Nanobody design against a DUF222 domain-containing protein from Tsukamurella

The site on this Tsukamurella DUF222 domain-containing protein is a helical surface where aliphatic side chains and a tryptophan lie among arginines, glutamates and a lysine. A nanobody must cover the nonpolar parts while accommodating closely spaced charges of both signs. All structures and binding outcomes here are computed, not measured.

Target sequence: MEEDGGVGEDRPPDGGVVDLLCSMERQRCRTVFEQYRLAVELLRQRVCERVAAGLPQERWQQGVAAEVGLALRMSQHAAARLLARGVELEKNLPHTRTRLREGDLSPEAIPVIVGGLAHL

Starting nanobody: QVQLQESGGGLVQAGGSLRLSCAASGSDFGILQMDWDRQAPGKQRELVATISSDGSTKYADSVKGRFTISRDNAKNTVYLQMNSLKPEDTAVYYCNALVINSRLFASKYWGQGTQVTVSS

Residues are numbered sequentially along each chain, without an antibody numbering scheme. Every substitution is made in the nanobody, on the best design so far, called the template. At the start, CDR3 lies against the target's Leu43, Val47, Trp60, Ala80, Leu83, Ala84 and Val87, while CDR1 and CDR2 meet its Arg44.

Round 1. S52D in CDR2 is predicted to boost binding. The serine packs against the target's Arg44 and hydrogen bonds to it; aspartate keeps the packing and forms a salt bridge. That charge pairing appears to outweigh the cost of approaching the target's Glu41. The variant becomes the template.

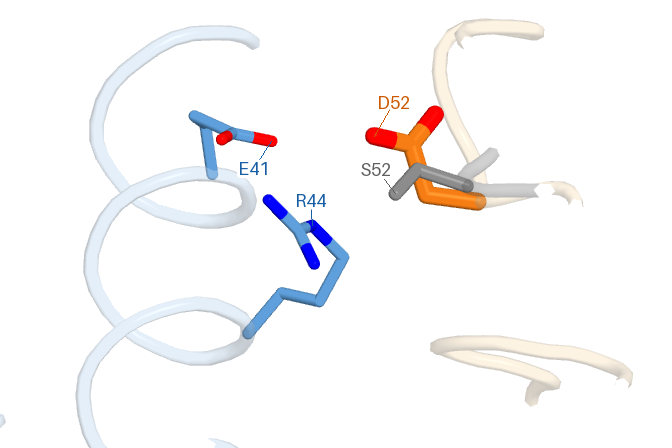
S52D beside the target's Glu41 and Arg44, with the old side chain gray, the new one orange and target residues blue. Throughout, dashed lines are the polar contacts of just the one model drawn; the discussion ignores those that don't recur across predictions.

Round 2. With G30L in CDR1, predicted binding improves. Glycine only grazes the target's Val87 and Lys91, whereas leucine rests against both and against Glu90, probably exploiting the nonpolar stems of the charged side chains. The binder's Asp28 also gains a salt bridge to Lys91, though near the target's Glu88, while its Gln33 loses a hydrogen bond to Arg44. Leu30 is carried forward.

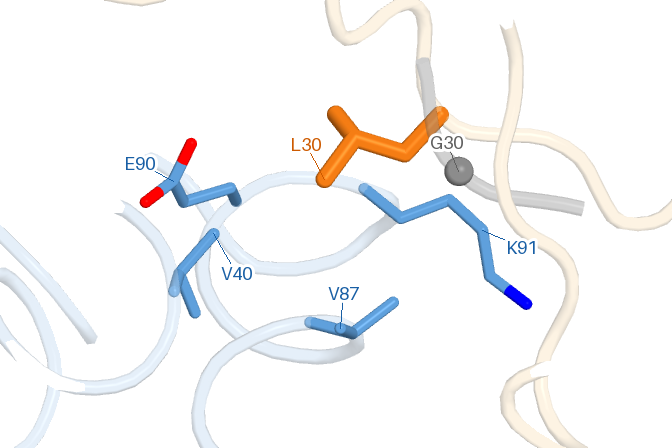
G30L with the target's Val40, Val87, Glu90 and Lys91.

Round 3. L32A in CDR1 is predicted to diminish binding. Leucine touches the target's Arg44 and Val47, but alanine reaches only Arg44. Other binder residues gain contacts with that arginine, yet Asp52 loses its salt bridge and Ile100 leaves the target's Val87. The larger side chain may support the surrounding arrangement, and it stays.

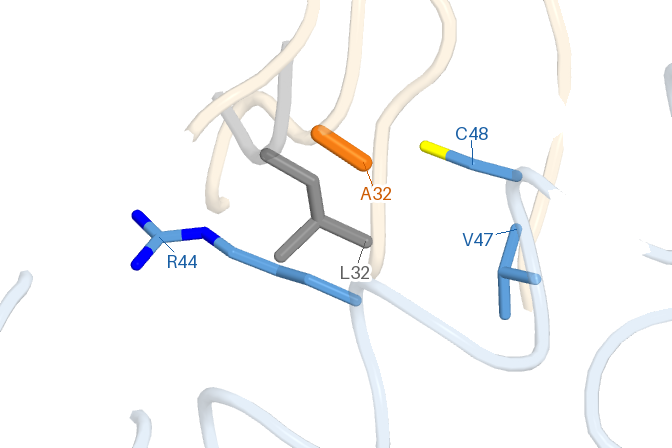
L32A with the target's Arg44, Val47 and Cys48.

Round 4. Together, F29Y, S53E and S102A, one in each CDR, lower predicted binding. Tyr29, like the phenylalanine, scarcely meets the target's Lys91. Ala102 packs against the target's Glu88, which serine only skims, but Glu53 brings a negative charge near its Glu90. The binder's Leu30 and Ile100 also lose packing on Lys91 and Val87, respectively. This round cannot apportion blame, and the template stands.

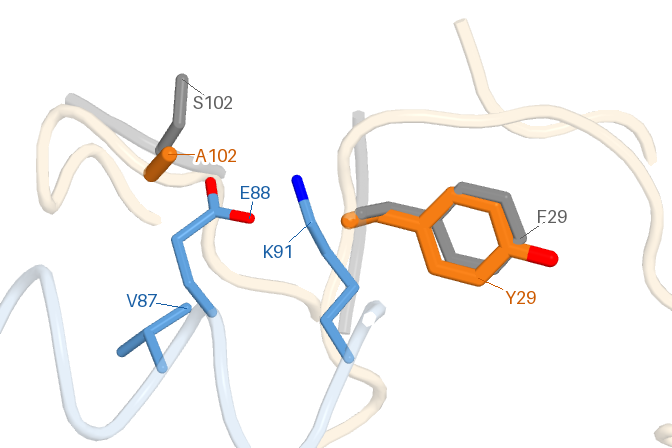
S102A and F29Y with the target's Val87, Glu88 and Lys91.

Round 5. L30N is predicted to diminish binding sharply. Asparagine still touches the target's Val87 and Lys91 but no longer Glu90, and the binder's Asp28 loses its salt bridge. A polar amide is probably a poor cover for a patch that suits leucine, so Leu30 remains.

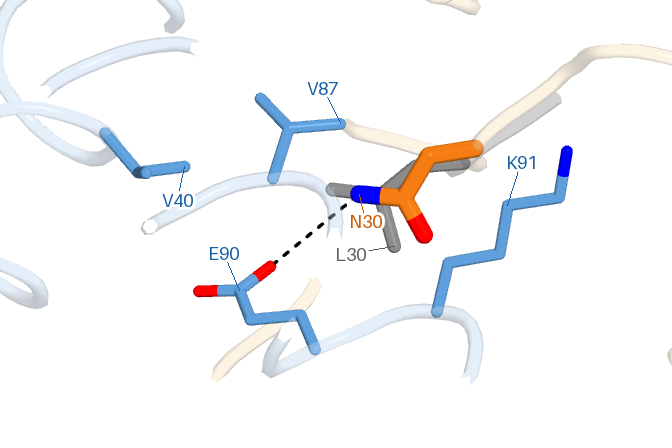
L30N with the target's Val40, Val87, Glu90 and Lys91.

Round 6. S53E alone weakens predicted binding. This CDR2 serine sits at the fringe of the target's Arg44 and Glu90. Glutamate ends up near Glu90 without pairing with the arginine, which suggests repulsion and could also account for the round 4 result. The template keeps Ser53.

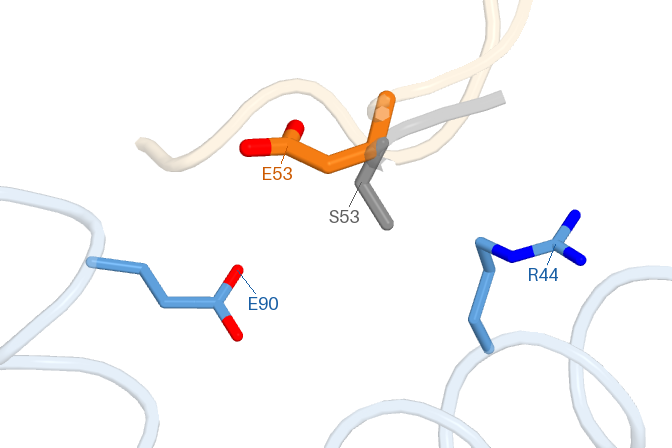
S53E with the target's Arg44 and Glu90.

Round 7. Combining D52Y with the CDR3 substitutions I100D and F105A causes a large drop in predicted binding. The variant has no reliable modelled placement, so only its old contacts are known. It gives up the salt bridge to the target's Arg44, replaces the isoleucine on Leu43 and Val87 with a charge, and removes the ring lying on Gln57. Any of these could matter, and none is kept.

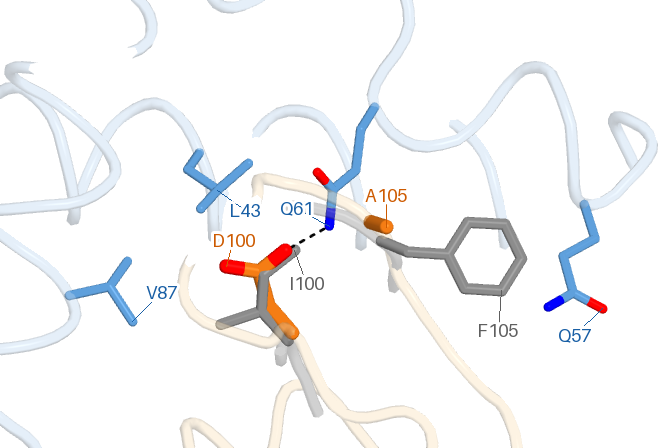
I100D and F105A with the target's Leu43, Gln57, Gln61 and Val87.

Round 8. D52T, F105R and K108L are jointly predicted to boost binding. Thr52 keeps the packing on the target's Arg44 without the salt bridge, and the binder's Gln33 regains its hydrogen bond there. Arg105 only brushes the target's Gln57 and Gln61, where phenylalanine packs on Gln57. Leu108 replaces lysine against the target's Trp60, plausibly a better nonpolar match for the indole ring. The binder's Leu32 also reaches Leu43, while its Leu98 leaves Cys48 and Trp60. No substitution can be credited alone, and all three enter the template.

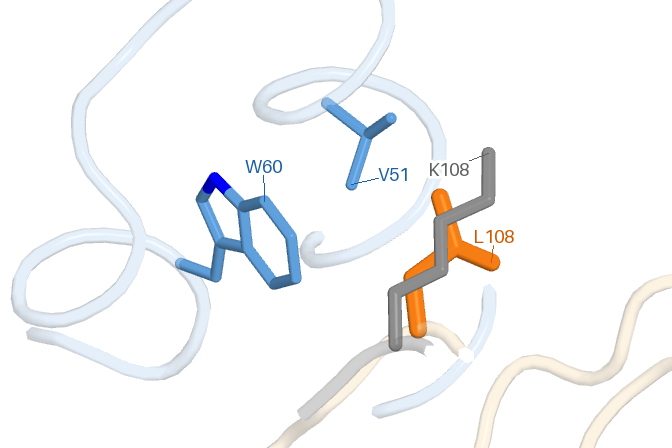
K108L with the target's Val51 and Trp60.

Round 9. Predicted binding falls steeply with L32E. The leucine lies on the target's Leu43 and Arg44, and the glutamate variant cannot be placed with confidence. Despite the nearby arginine, this position seems to need nonpolar bulk, as the alanine result also suggests. The template is unchanged.

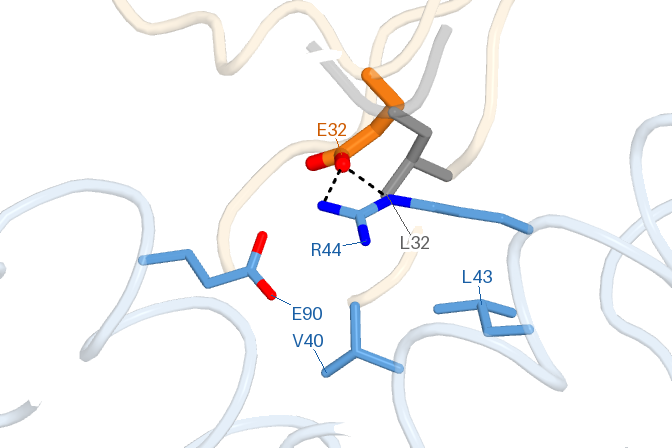
L32E with the target's Val40, Leu43, Arg44 and Glu90.

Round 10. Q33W in CDR1 is predicted to diminish binding greatly. Tryptophan spreads over the target's Arg44, Val47, Cys48 and Val51 but lacks glutamine's hydrogen bond to Arg44. The binder's Leu32 also leaves Leu43, and its Asp54 loses a salt bridge to the target's Arg37. The extra packing apparently does not repay these losses, so Gln33 stays.

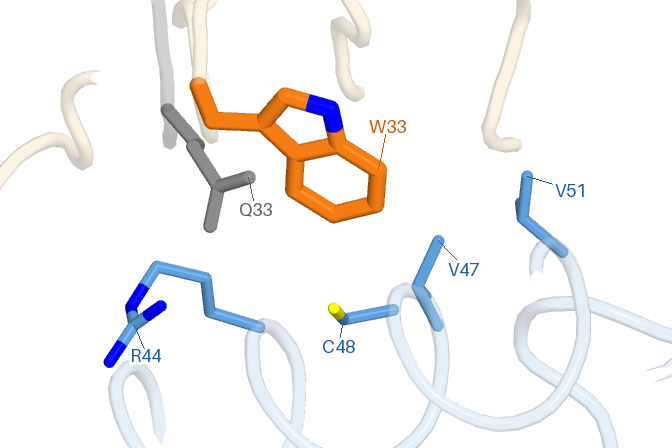
Q33W with the target's Arg44, Val47, Cys48 and Val51.

Round 11. Q33W combined with S53R and R105T also leaves predicted binding far below the template's. The model settles on no dependable pose. Ser53 and Arg105 have only marginal contacts to lose, with the target's Glu90 and its Gln57 and Gln61, respectively. Since Q33W is damaging alone, little can be concluded about the other two, and the set is dropped.

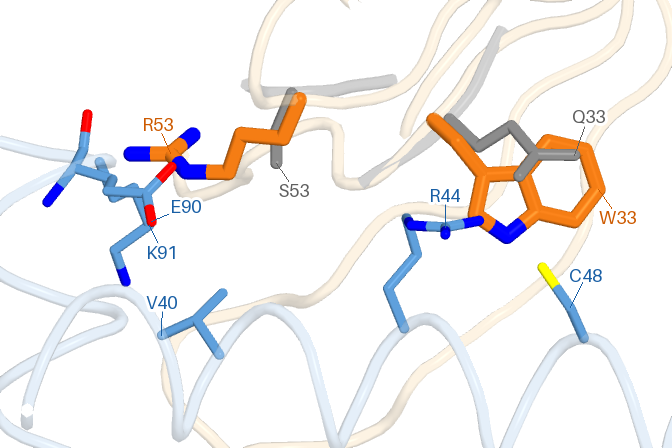
Q33W and S53R, with the variant laid onto the earlier design's pose, near the target's Val40, Arg44, Cys48, Glu90 and Lys91.

Round 12. In CDR3, S102D, R105Q and S107K together are predicted to diminish binding substantially. Asp102 and Gln105 remain peripheral, like the residues they replace. Lys107 packs against the target's Gln57 in place of serine's hydrogen bond, and the backbone of the binder's Ala106 loses its bond to the same glutamine. The binder's Asp28 also parts from Lys91. These lost polar contacts are a likely cause, and the template is retained.

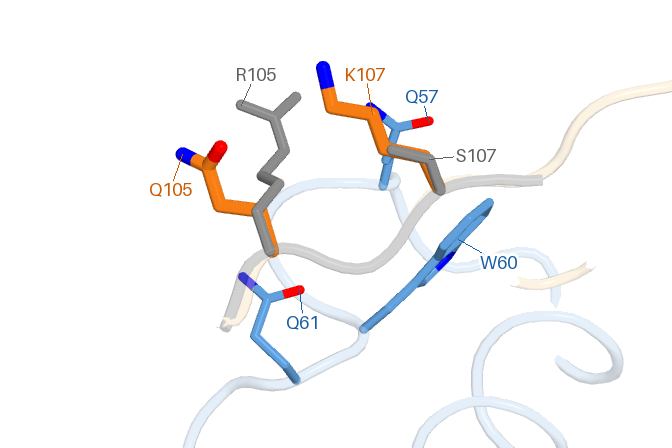
S107K and R105Q with the target's Gln57, Trp60 and Gln61.

Round 13. F29S, T52S and R105D yield weaker predicted binding. Positions 29 and 105 stay at the margin, while Ser52 trades threonine's packing on the target's Arg44 for a hydrogen bond. The binder's Leu32 shifts from Leu43 to Val47, and its Asp28 again loses the salt bridge to Lys91. The contacts single out no culprit, and the variant is set aside.

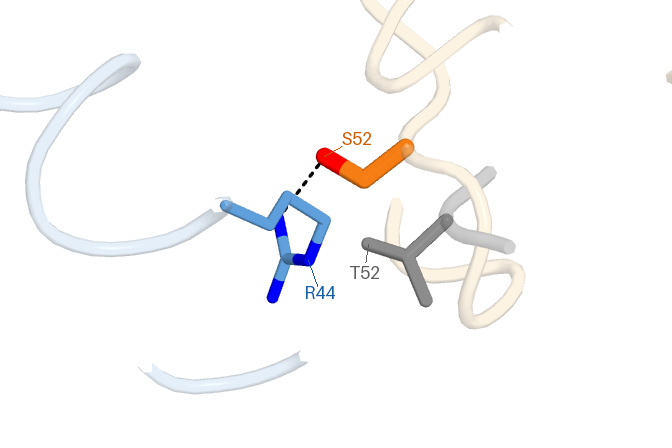
T52S with the target's Arg44.

Round 14. The combination of Q33S, T52D and L108A is predicted to diminish binding. Asp52 restores a salt bridge to the target's Arg44, but Ser33 loses glutamine's hold on that residue and just grazes Cys48. Ala108 still meets Trp60, with a smaller side chain, and the binder's Asp54 loses its pairing with Arg37. The restored bridge seems insufficient compensation, so the template holds.

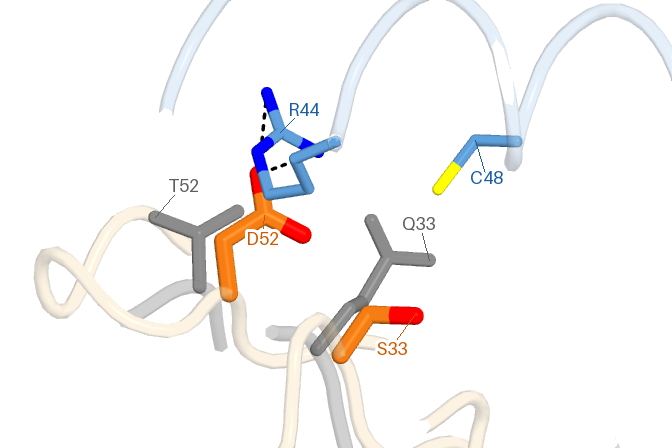
T52D and Q33S with the target's Arg44 and Cys48.

Round 15. Q33E, S102N and A106S bring a severe decline in predicted binding, with no trustworthy pose. In the template, Gln33 bonds to the target's Arg44 and Ser102 is peripheral. Ala106 nestles against the target's Val47 and Trp60, its backbone bonded to Gln57 and Gln61. A hydroxyl may fit poorly there, but its effect is not isolated. None is adopted.

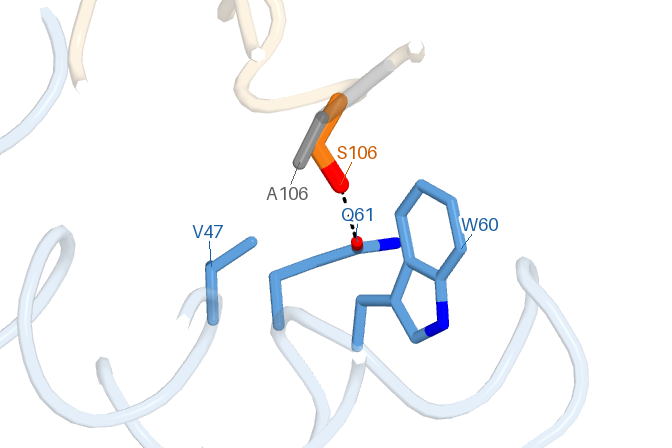
A106S with the target's Val47, Trp60 and Gln61.

Round 16. Q33P, L98Y and R105K are predicted to diminish binding heavily, and the pose is again uncertain. Proline cannot make glutamine's hydrogen bond to the target's Arg44, and tyrosine may crowd the spot where CDR3's Leu98 meets Val47. Lysine keeps the charge at marginal position 105. The cause is unresolved, and the template is kept.

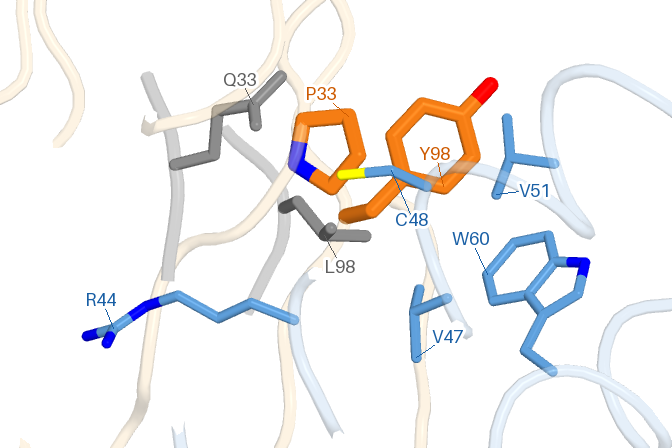
L98Y and Q33P with the target's Arg44, Val47, Cys48, Val51 and Trp60.

The best design is the round 8 template, which differs from the start by G30L, S52T, F105R and K108L. It is predicted to bind far better than the starting nanobody, with a confidently modelled interface.

Final nanobody: QVQLQESGGGLVQAGGSLRLSCAASGSDFLILQMDWDRQAPGKQRELVATITSDGSTKYADSVKGRFTISRDNAKNTVYLQMNSLKPEDTAVYYCNALVINSRLRASLYWGQGTQVTVSS

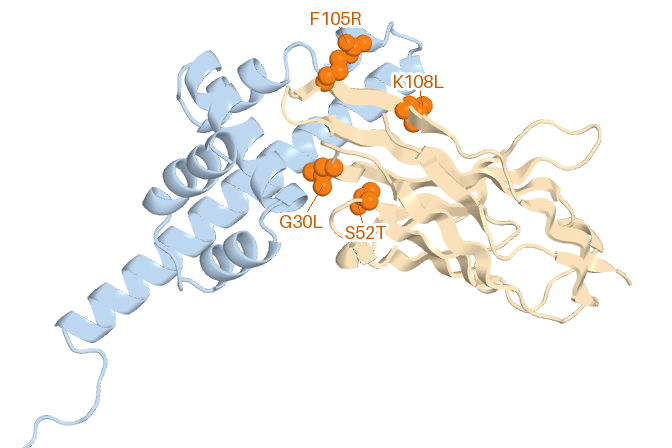
The final complex, with the target pale blue, the binder pale orange and the side chains that differ from the start as orange spheres.

For this target, the predictions favor aliphatic coverage bordered by well-placed polar contacts. The clearest preferences are for leucine at binder position 30, against the target's Val87, Glu90 and Lys91, and at 32, against Leu43 and Arg44. Around Arg44, they favor Gln33 for its hydrogen bond and a compact residue at 52: aspartate improves on serine, and threonine serves in the best combination.

In CDR3, the best design uses Leu98, Ile100, Leu104, Ala106 and Leu108 to cover the target's Leu43, Val47, Trp60, Leu83, Ala84 and Val87, though none is tested by a single substitution. The binder's Ser107 and Ala106 backbone hydrogen bond to the target's Gln57, the latter also to Gln61. Its Asp28 and Asp54 pair with the target's Lys91 and Arg37 despite nearby glutamates. The predictions argue against asparagine at 30, alanine or glutamate at 32, glutamate at 53, and tryptophan at 33, where broader packing comes at the expense of polar contacts.